# A minibinder for a Terrabacteria cytoplasmic protein

Our target was a cytoplasmic protein from the Terrabacteria group, possibly a single domain of it.

Target: MDHLIRLCSDKSTDVFNILEDFLSIIGNVSTPVLLQLTAHFKHRNDKNEFRTFFPKGNVAKAIGIENTLPFISEDICLMIVKMCEDTLKNRFAELPSLGKVFLDEQLKNHLVPFSQRSASKALRTLSRGSKVDLPEGDTIRFFLWWKEGYVNGQHTGRVDIDLSVAMYDEDWQYKEHVSFTNLRSKNFKAYHSGDITSAPKGASEFIDFDIPSVLKYGARYVVMTLLSYTDQPYKDLPECFTGWMVRQYPGSGEIFEPSTVQDKVDITADTQISIPVILDLKERKLIWTDLSLTRDLTYDNTIEANQKGMILVGKALTNLVKPNLYDLFRLHIEARGELVQDIEEAESIFSLDKGITPFDIEKIISDFIADSKG

Starting binder: MDREKMIELFVYLIKKGFFQDDDGNLVIPELDEEEKKEIAKYLGISEEEMDKIYKILIDILRILL

In silico complex, binder last:
């Protein structure tokens, strides 16, 4: 232990030996690993309190741990980044030319997908941690629908799913929550539709809040949670879906304003605690979360009981260090294309809504990440 | 320290996908006793030598990653 700590904090000679060993075997490192090493070492010394890990075999769960990584000199980090990027570009150069390419800078907000796996089913799916702009408007609505019934010949019994939000400041300090235990926030102009404790023919809940009011009273992050109070996992329900919207007519009394619905997500995870999205209201971004927490059976399944887990997930995702689509596609263009500024001149387009987009997860994995037959 | 065998272990773990979880995320390898035994046999080293080089490799990786 002591010699390893000294090695990381100390002399260039020992570091040179490690770097030479890495360079000798870098050709054996897969493209997904090289991309992640590149992102990691670009940000190695950033002040990130937590790191996110996904347990092997369960993509629906995340583990946040404290970031205790020691400092490594910027020169060493840059050398590792260059070694990884040069190796990647050499591999990509063997692929067919992209020709003239338009590359949208907004792709910096979208993360490279390494799997199609999800804790839920959505109309469209993004890589976990990707950030989407909120449309214009001041009022956010989160909504939930669920239903009791038979799944595989077994009746669910009574199912009580609670929609909740928790609001945190820039340092992830708790400010307030809205749930069945706290239906209103005057300061945040936040409103819960009321606790519905059964759904024999289906039920819905919603939470509205006012973005300017939340910001004014010192919150920045809003964590959306779905809690199975009766402890059925979501996979055992005949129907459970959630979504969010920016309301144009918040006084209308309408549950849905179809022109403002952003996403609808079917919740199918083998868990009792789902976190579909986190909002960063200061940046007006939705962070595609699609995660779950481990159920602690010693407590009732409430937002209050899950605060520690929500804070850890929130810190982990807002400090997530992963490769983004812009950087991935830039490496391909440097290796096998020519960047153009005019989209009309482009033979290939990488953008939010034309050509290859962040929603083309299968194509991105197969054409831009996967090693040749390996 | 047997640097050559530690490098061979590292290459083996890379090629066998031990640095990725099922979602393709970068992870530090965690080997159970059966995996250590199998890999030791593959590398042509004793289980004691395997435990020694594995611990050193993982300690280095925890500092880097």

Every structure here was modeled, so the binding outcomes are predictions, not measurements.

## The binder's tail and first helix

Let's begin at the binder's tail, with leucine 65 to glutamine. The leucine lay against target Phe41, and its backbone hydrogen-bonded to target Arg51. Predicted binding was far weaker. The mutant could not be placed reliably, perhaps because a polar amide made a poor partner for the aromatic ring.

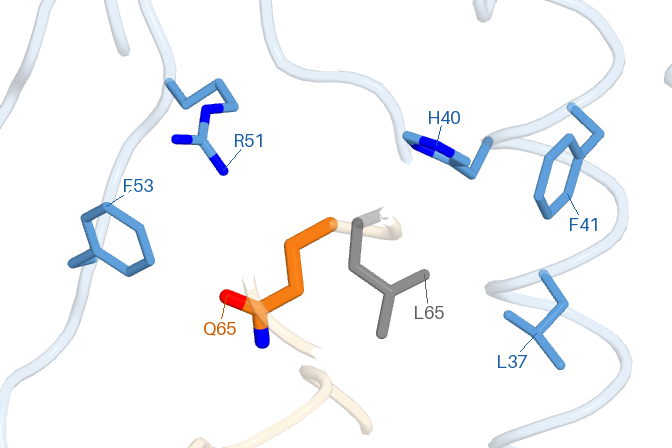
Leucine 65 to glutamine near target Phe41 and Arg51, with the old side chain gray, the new one orange and target residues blue. Dashes in these pictures mark polar contacts in a single prediction; the discussion ignores those that don't recur across predictions.

In the first helix, we had arginine 3 to asparagine, where the arginine formed a salt bridge with target Asp21. This ranked far worse than the parent. No dependable complex emerged, and losing a long, positive side chain was the likely cause.

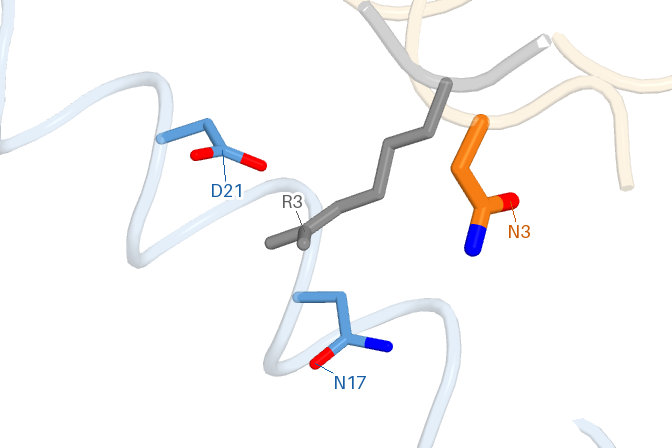
Arginine 3 to asparagine, beside target Asn17 and Asp21.

The next mutant combined aspartate 22 to glutamine, arginine 62 to asparagine and leucine 65 to glutamine. The aspartate paired with target Arg117, the arginine grazed target Leu69, and the leucine met target Phe41. Predicted affinity fell sharply, and the placement was uncertain. Gln65 had done that alone, so we learned little about the other two.

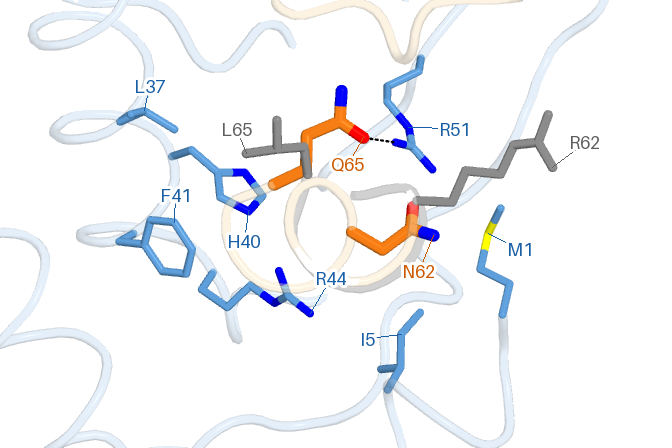
Leucine 65 to glutamine and arginine 62 to asparagine, with target residues including Phe41 and Arg44.

Then came lysine 15 to phenylalanine, at a first-helix position resting against target Asn28. It was predicted to be very damaging. With no trustworthy model, I can only suggest that a rigid ring suited this polar neighbor less than a flexible lysine did.

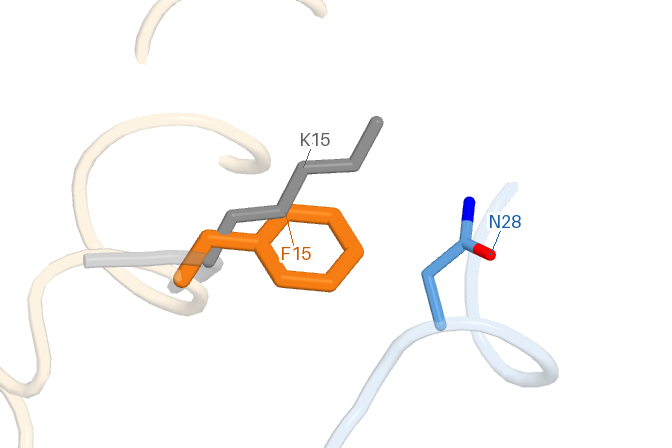
Lysine 15 to phenylalanine, beside target Asn28.

## The central loop and third helix

In the binder's loop, aspartate 21 to valine replaced a residue that only brushed target Phe54 and Lys56. The mutant ranked worse. The binder shifted, bringing the valine against target Pro32, Val33, Gln36 and Phe114. Meanwhile, binder Gln20 and Gly24 lost their hydrogen bonds to target Ser30 and Gln36, so the new contacts apparently cost more than they gave.

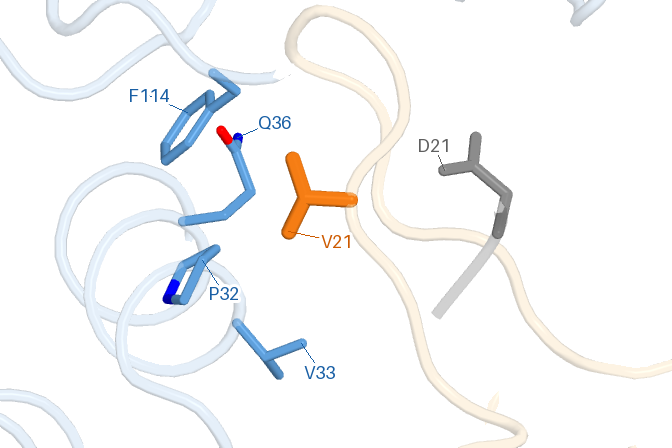
Aspartate 21 to valine near target Pro32, Val33, Gln36 and Phe114, with the old binder laid onto the new pose.

Next we had asparagine 25 to aspartate with isoleucine 63 to tyrosine. The asparagine touched target Phe54 and hydrogen-bonded to Lys322. The isoleucine, in the third helix, met target Leu4 and Pro70, with a backbone hydrogen bond to Arg44. Predicted binding was stronger, and this became the parent. Asp25 turned its hydrogen bond into a salt bridge, while Tyr63 kept the old contacts and also reached target Cys8 and Ile72. Charge pairing, broader packing or both could have helped.

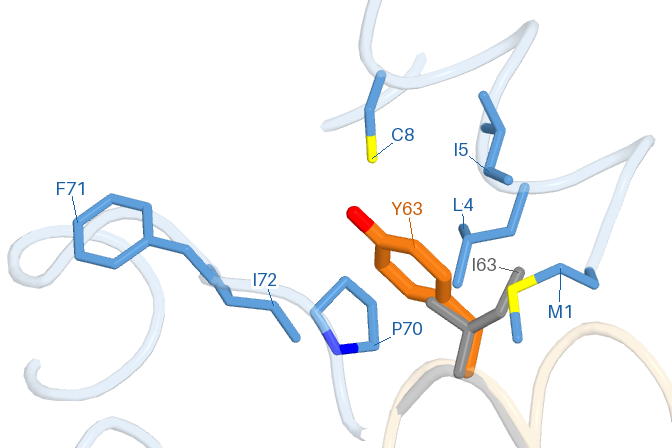
Isoleucine 63 to tyrosine, among target residues including Leu4, Cys8, Pro70 and Ile72.

Valine 11 to lysine came with aspartate 22 to histidine. The valine sat against target Ile25, and in this parent the aspartate hydrogen-bonded to the backbone of target Gly57. Predicted affinity fell. Both new residues still touched those neighbors, but the Gly57 hydrogen bond went, as did those from the loop's Gln20 and Leu26. A disturbed loop, or a charge beside a nonpolar residue, might have been responsible.

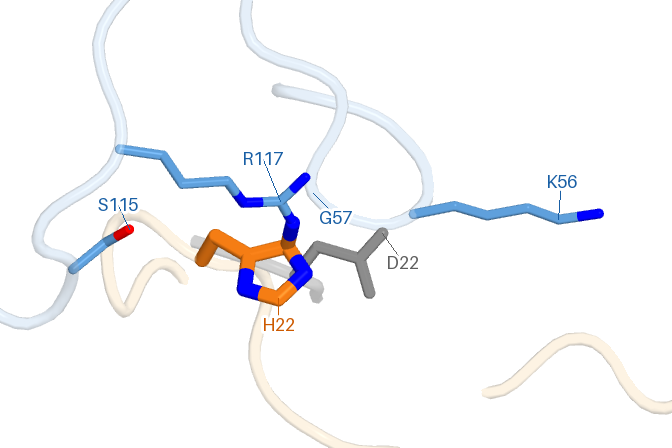
Aspartate 22 to histidine, near target Lys56, Gly57 and Arg117.

Now take aspartate 25 to tyrosine with leucine 65 to tyrosine. The aspartate paired with target Lys322, and the leucine lay against target His40 and Phe41. This mutant ranked far worse and had no convincing placement. It gave up a salt bridge and added bulk at both sites, and I can't separate those effects.

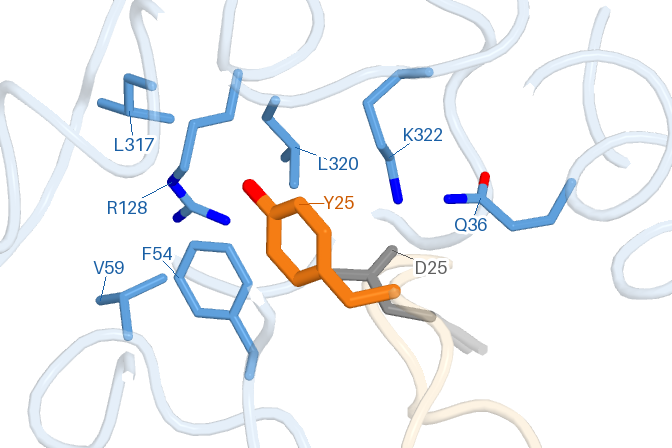
Aspartate 25 to tyrosine, with target residues including Phe54 and Lys322.

Another pair was aspartate 23 to histidine and isoleucine 56 to threonine. The aspartate touched target Val59 and formed a salt bridge with Arg128, while the isoleucine met target His3. The pair was predicted to be tolerated, ranking about level, and the parent stayed. His23 only skimmed its neighbors and Thr56 made no lasting contact, suggesting that neither original interaction was essential.

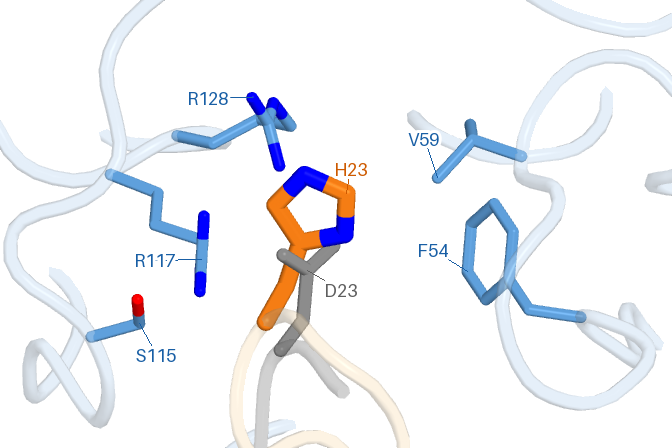
Aspartate 23 to histidine, near target Val59, Arg117 and Arg128.

## The charged contacts

We returned to the binder's partner for target Asp21 with arginine 3 to glutamate. Predicted binding was weaker. The glutamate put one negative charge beside another, and together with the asparagine result, this pointed to a preference for positive charge here.

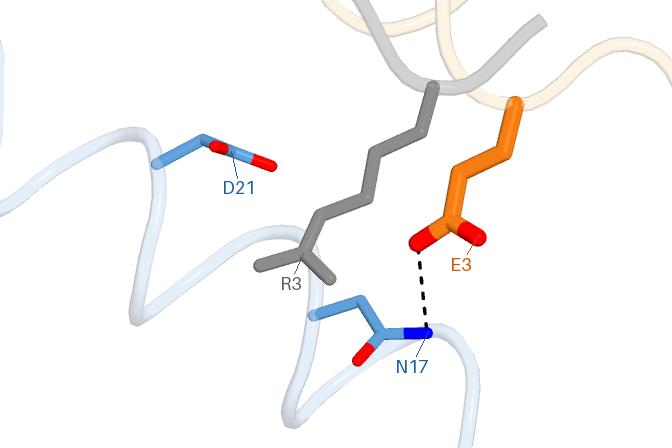
Arginine 3 to glutamate, beside target Asn17 and Asp21.

In the loop, aspartate 23 to glutamate accompanied aspartate 25 to asparagine. These aspartates paired with target Arg128 and Lys322, respectively. The mutant ranked worse. Glu23 kept its salt bridge, but Asn25 made only a hydrogen bond, and binder Gln20 and Ile60 lost contacts. That fitted a benefit from charge at 25, without isolating it.

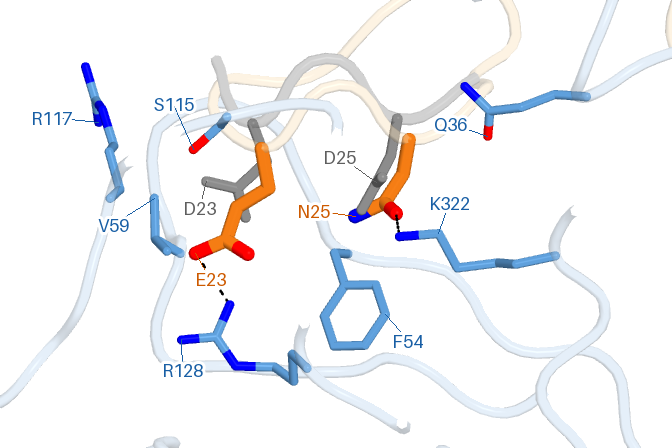
Aspartate 23 to glutamate and aspartate 25 to asparagine, with target residues including Arg128 and Lys322.

## The faces of the two helices

One mutant carried isoleucine 7 to valine, arginine 62 to proline and leucine 64 to alanine. The isoleucine touched target Asp21, the arginine lightly met target Leu69, and the leucine's backbone hydrogen-bonded to target His40 and Arg44. Predicted affinity dropped steeply, leaving no reliable complex. Proline may have distorted the helix end that made those bonds, though the two shortened side chains could also have mattered.

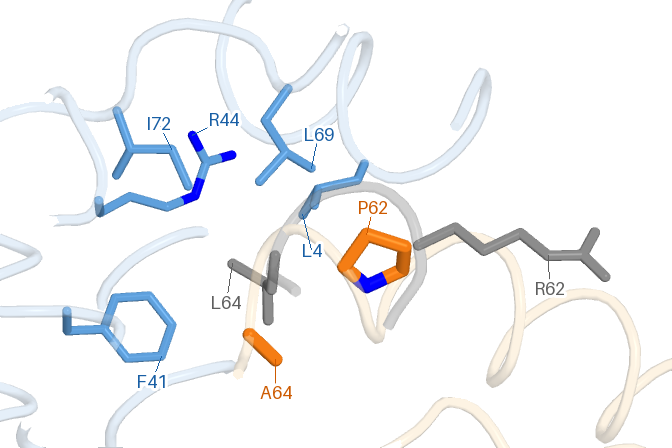
Leucine 64 to alanine and arginine 62 to proline near target Phe41, Arg44 and Leu69, with the mutant laid onto the parent's pose.

Then we had phenylalanine 10 to tyrosine, aspartate 21 to phenylalanine and tyrosine 63 to phenylalanine. The original residues touched target Ile25, Lys56 and the patch around Pro70, respectively. The combination was predicted to be highly damaging. Its placement was too uncertain to explain why, although both mutants with a nonpolar residue at binder position 21 had now lost ground.

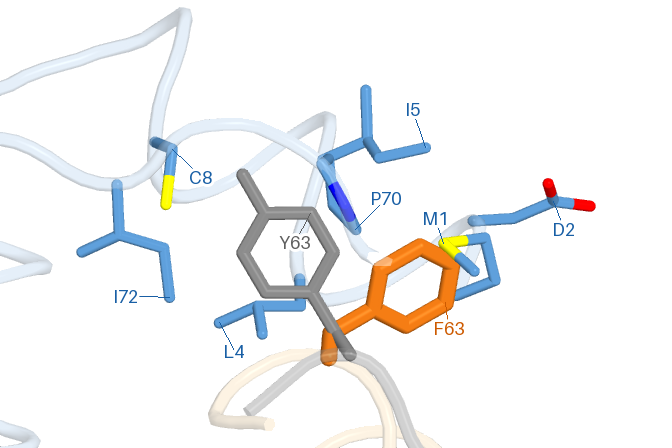
Tyrosine 63 to phenylalanine near target Leu4, Pro70 and Ile72, with the mutant laid onto the parent's pose.

Isoleucine 7 to phenylalanine came alone, again where the binder rested against target Asp21. Predicted affinity rose, giving us a new parent. The ring reached target Ile25 as well, and binder Phe10 picked up target Ile18 and Asp21. Binder Ile60 and Tyr63 let go of target Leu4, and Tyr63 of Cys8, but fuller packing along the first helix seemed to outweigh that.

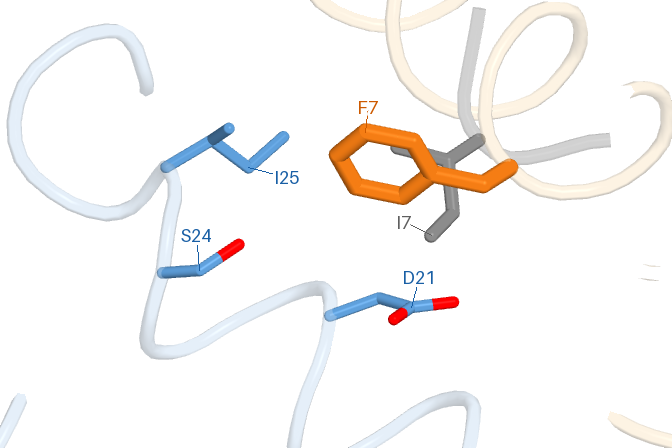
Isoleucine 7 to phenylalanine, beside target Asp21, Ser24 and Ile25.

We then had phenylalanine 10 to leucine, aspartate 51 to glutamine and isoleucine 60 to valine. The phenylalanine met target Ile18, Asp21 and Phe22, the aspartate had no regular partner, and the isoleucine touched target Asp14, Val15 and Ile18. This ranked better, and all three mutations were kept. Leu10 gave up Ile18, Val60 held its contacts, and Gln51 still had no steady partner. Elsewhere, binder Met6 reached target Ile18, Ile14 reached target Phe22, and Arg3 gained a salt bridge with target Glu20. Smaller side chains may have let the helices settle closer, but no single mutation could take the credit.

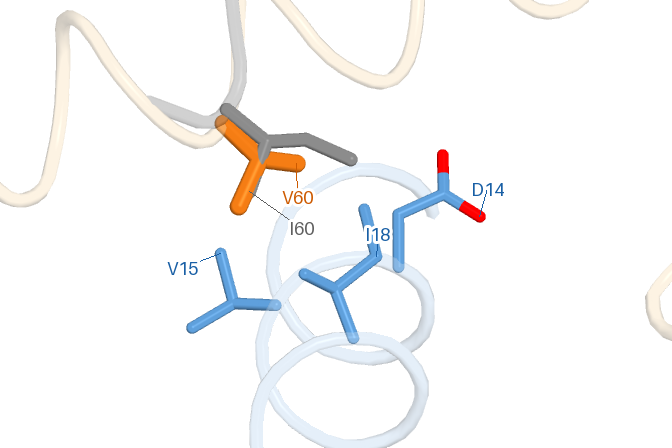
Isoleucine 60 to valine, beside target Asp14, Val15 and Ile18.

## The interface as a whole

That mutant was the best overall, ranking far better than the start, with a confidently modeled interface. It carried Phe7, Leu10, Asp25, Gln51, Val60 and Tyr63.

Final binder: MDREKMFELLVYLIKKGFFQDDDGDLVIPELDEEEKKEIAKYLGISEEEMQKIYKILIDVLRYLL

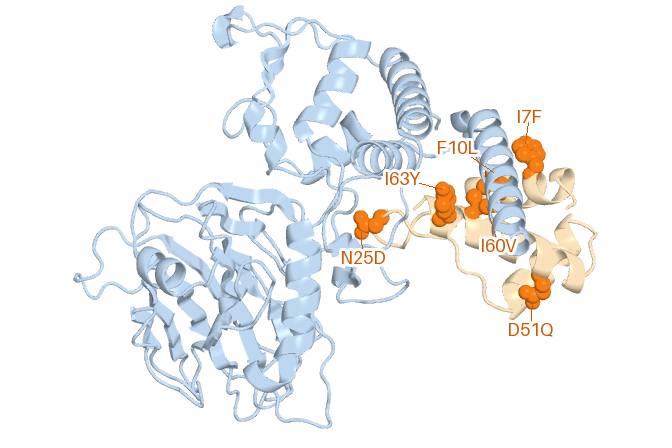
The final complex, with the target pale blue, the binder pale orange and side chains that differ from the start as orange spheres.

So what did this target want? The predictions favored nonpolar binder side chains along its helical surface from Val15 to Val29: an aromatic ring at 7, with Met6, Leu10, Val11, Ile14 and Val60. They favored a positive residue at binder position 3, facing target Glu20 and Asp21, and lysine over phenylalanine at 15.

In the loop, the favored design kept aspartates at 21 and 25 near target Lys61 and Lys322, along with hydrogen bonds to target Ser30 and Gln36. At the tail, it had Tyr63 against target Pro70 and Ile72, Leu65 against target Phe41, and backbone hydrogen bonds to target His40, Arg44 and Arg51.

On these predictions, I would avoid removing the positive charge at 3, putting glutamine at 65, or making 21 nonpolar. With less certainty, I would also avoid proline near the end of the third helix.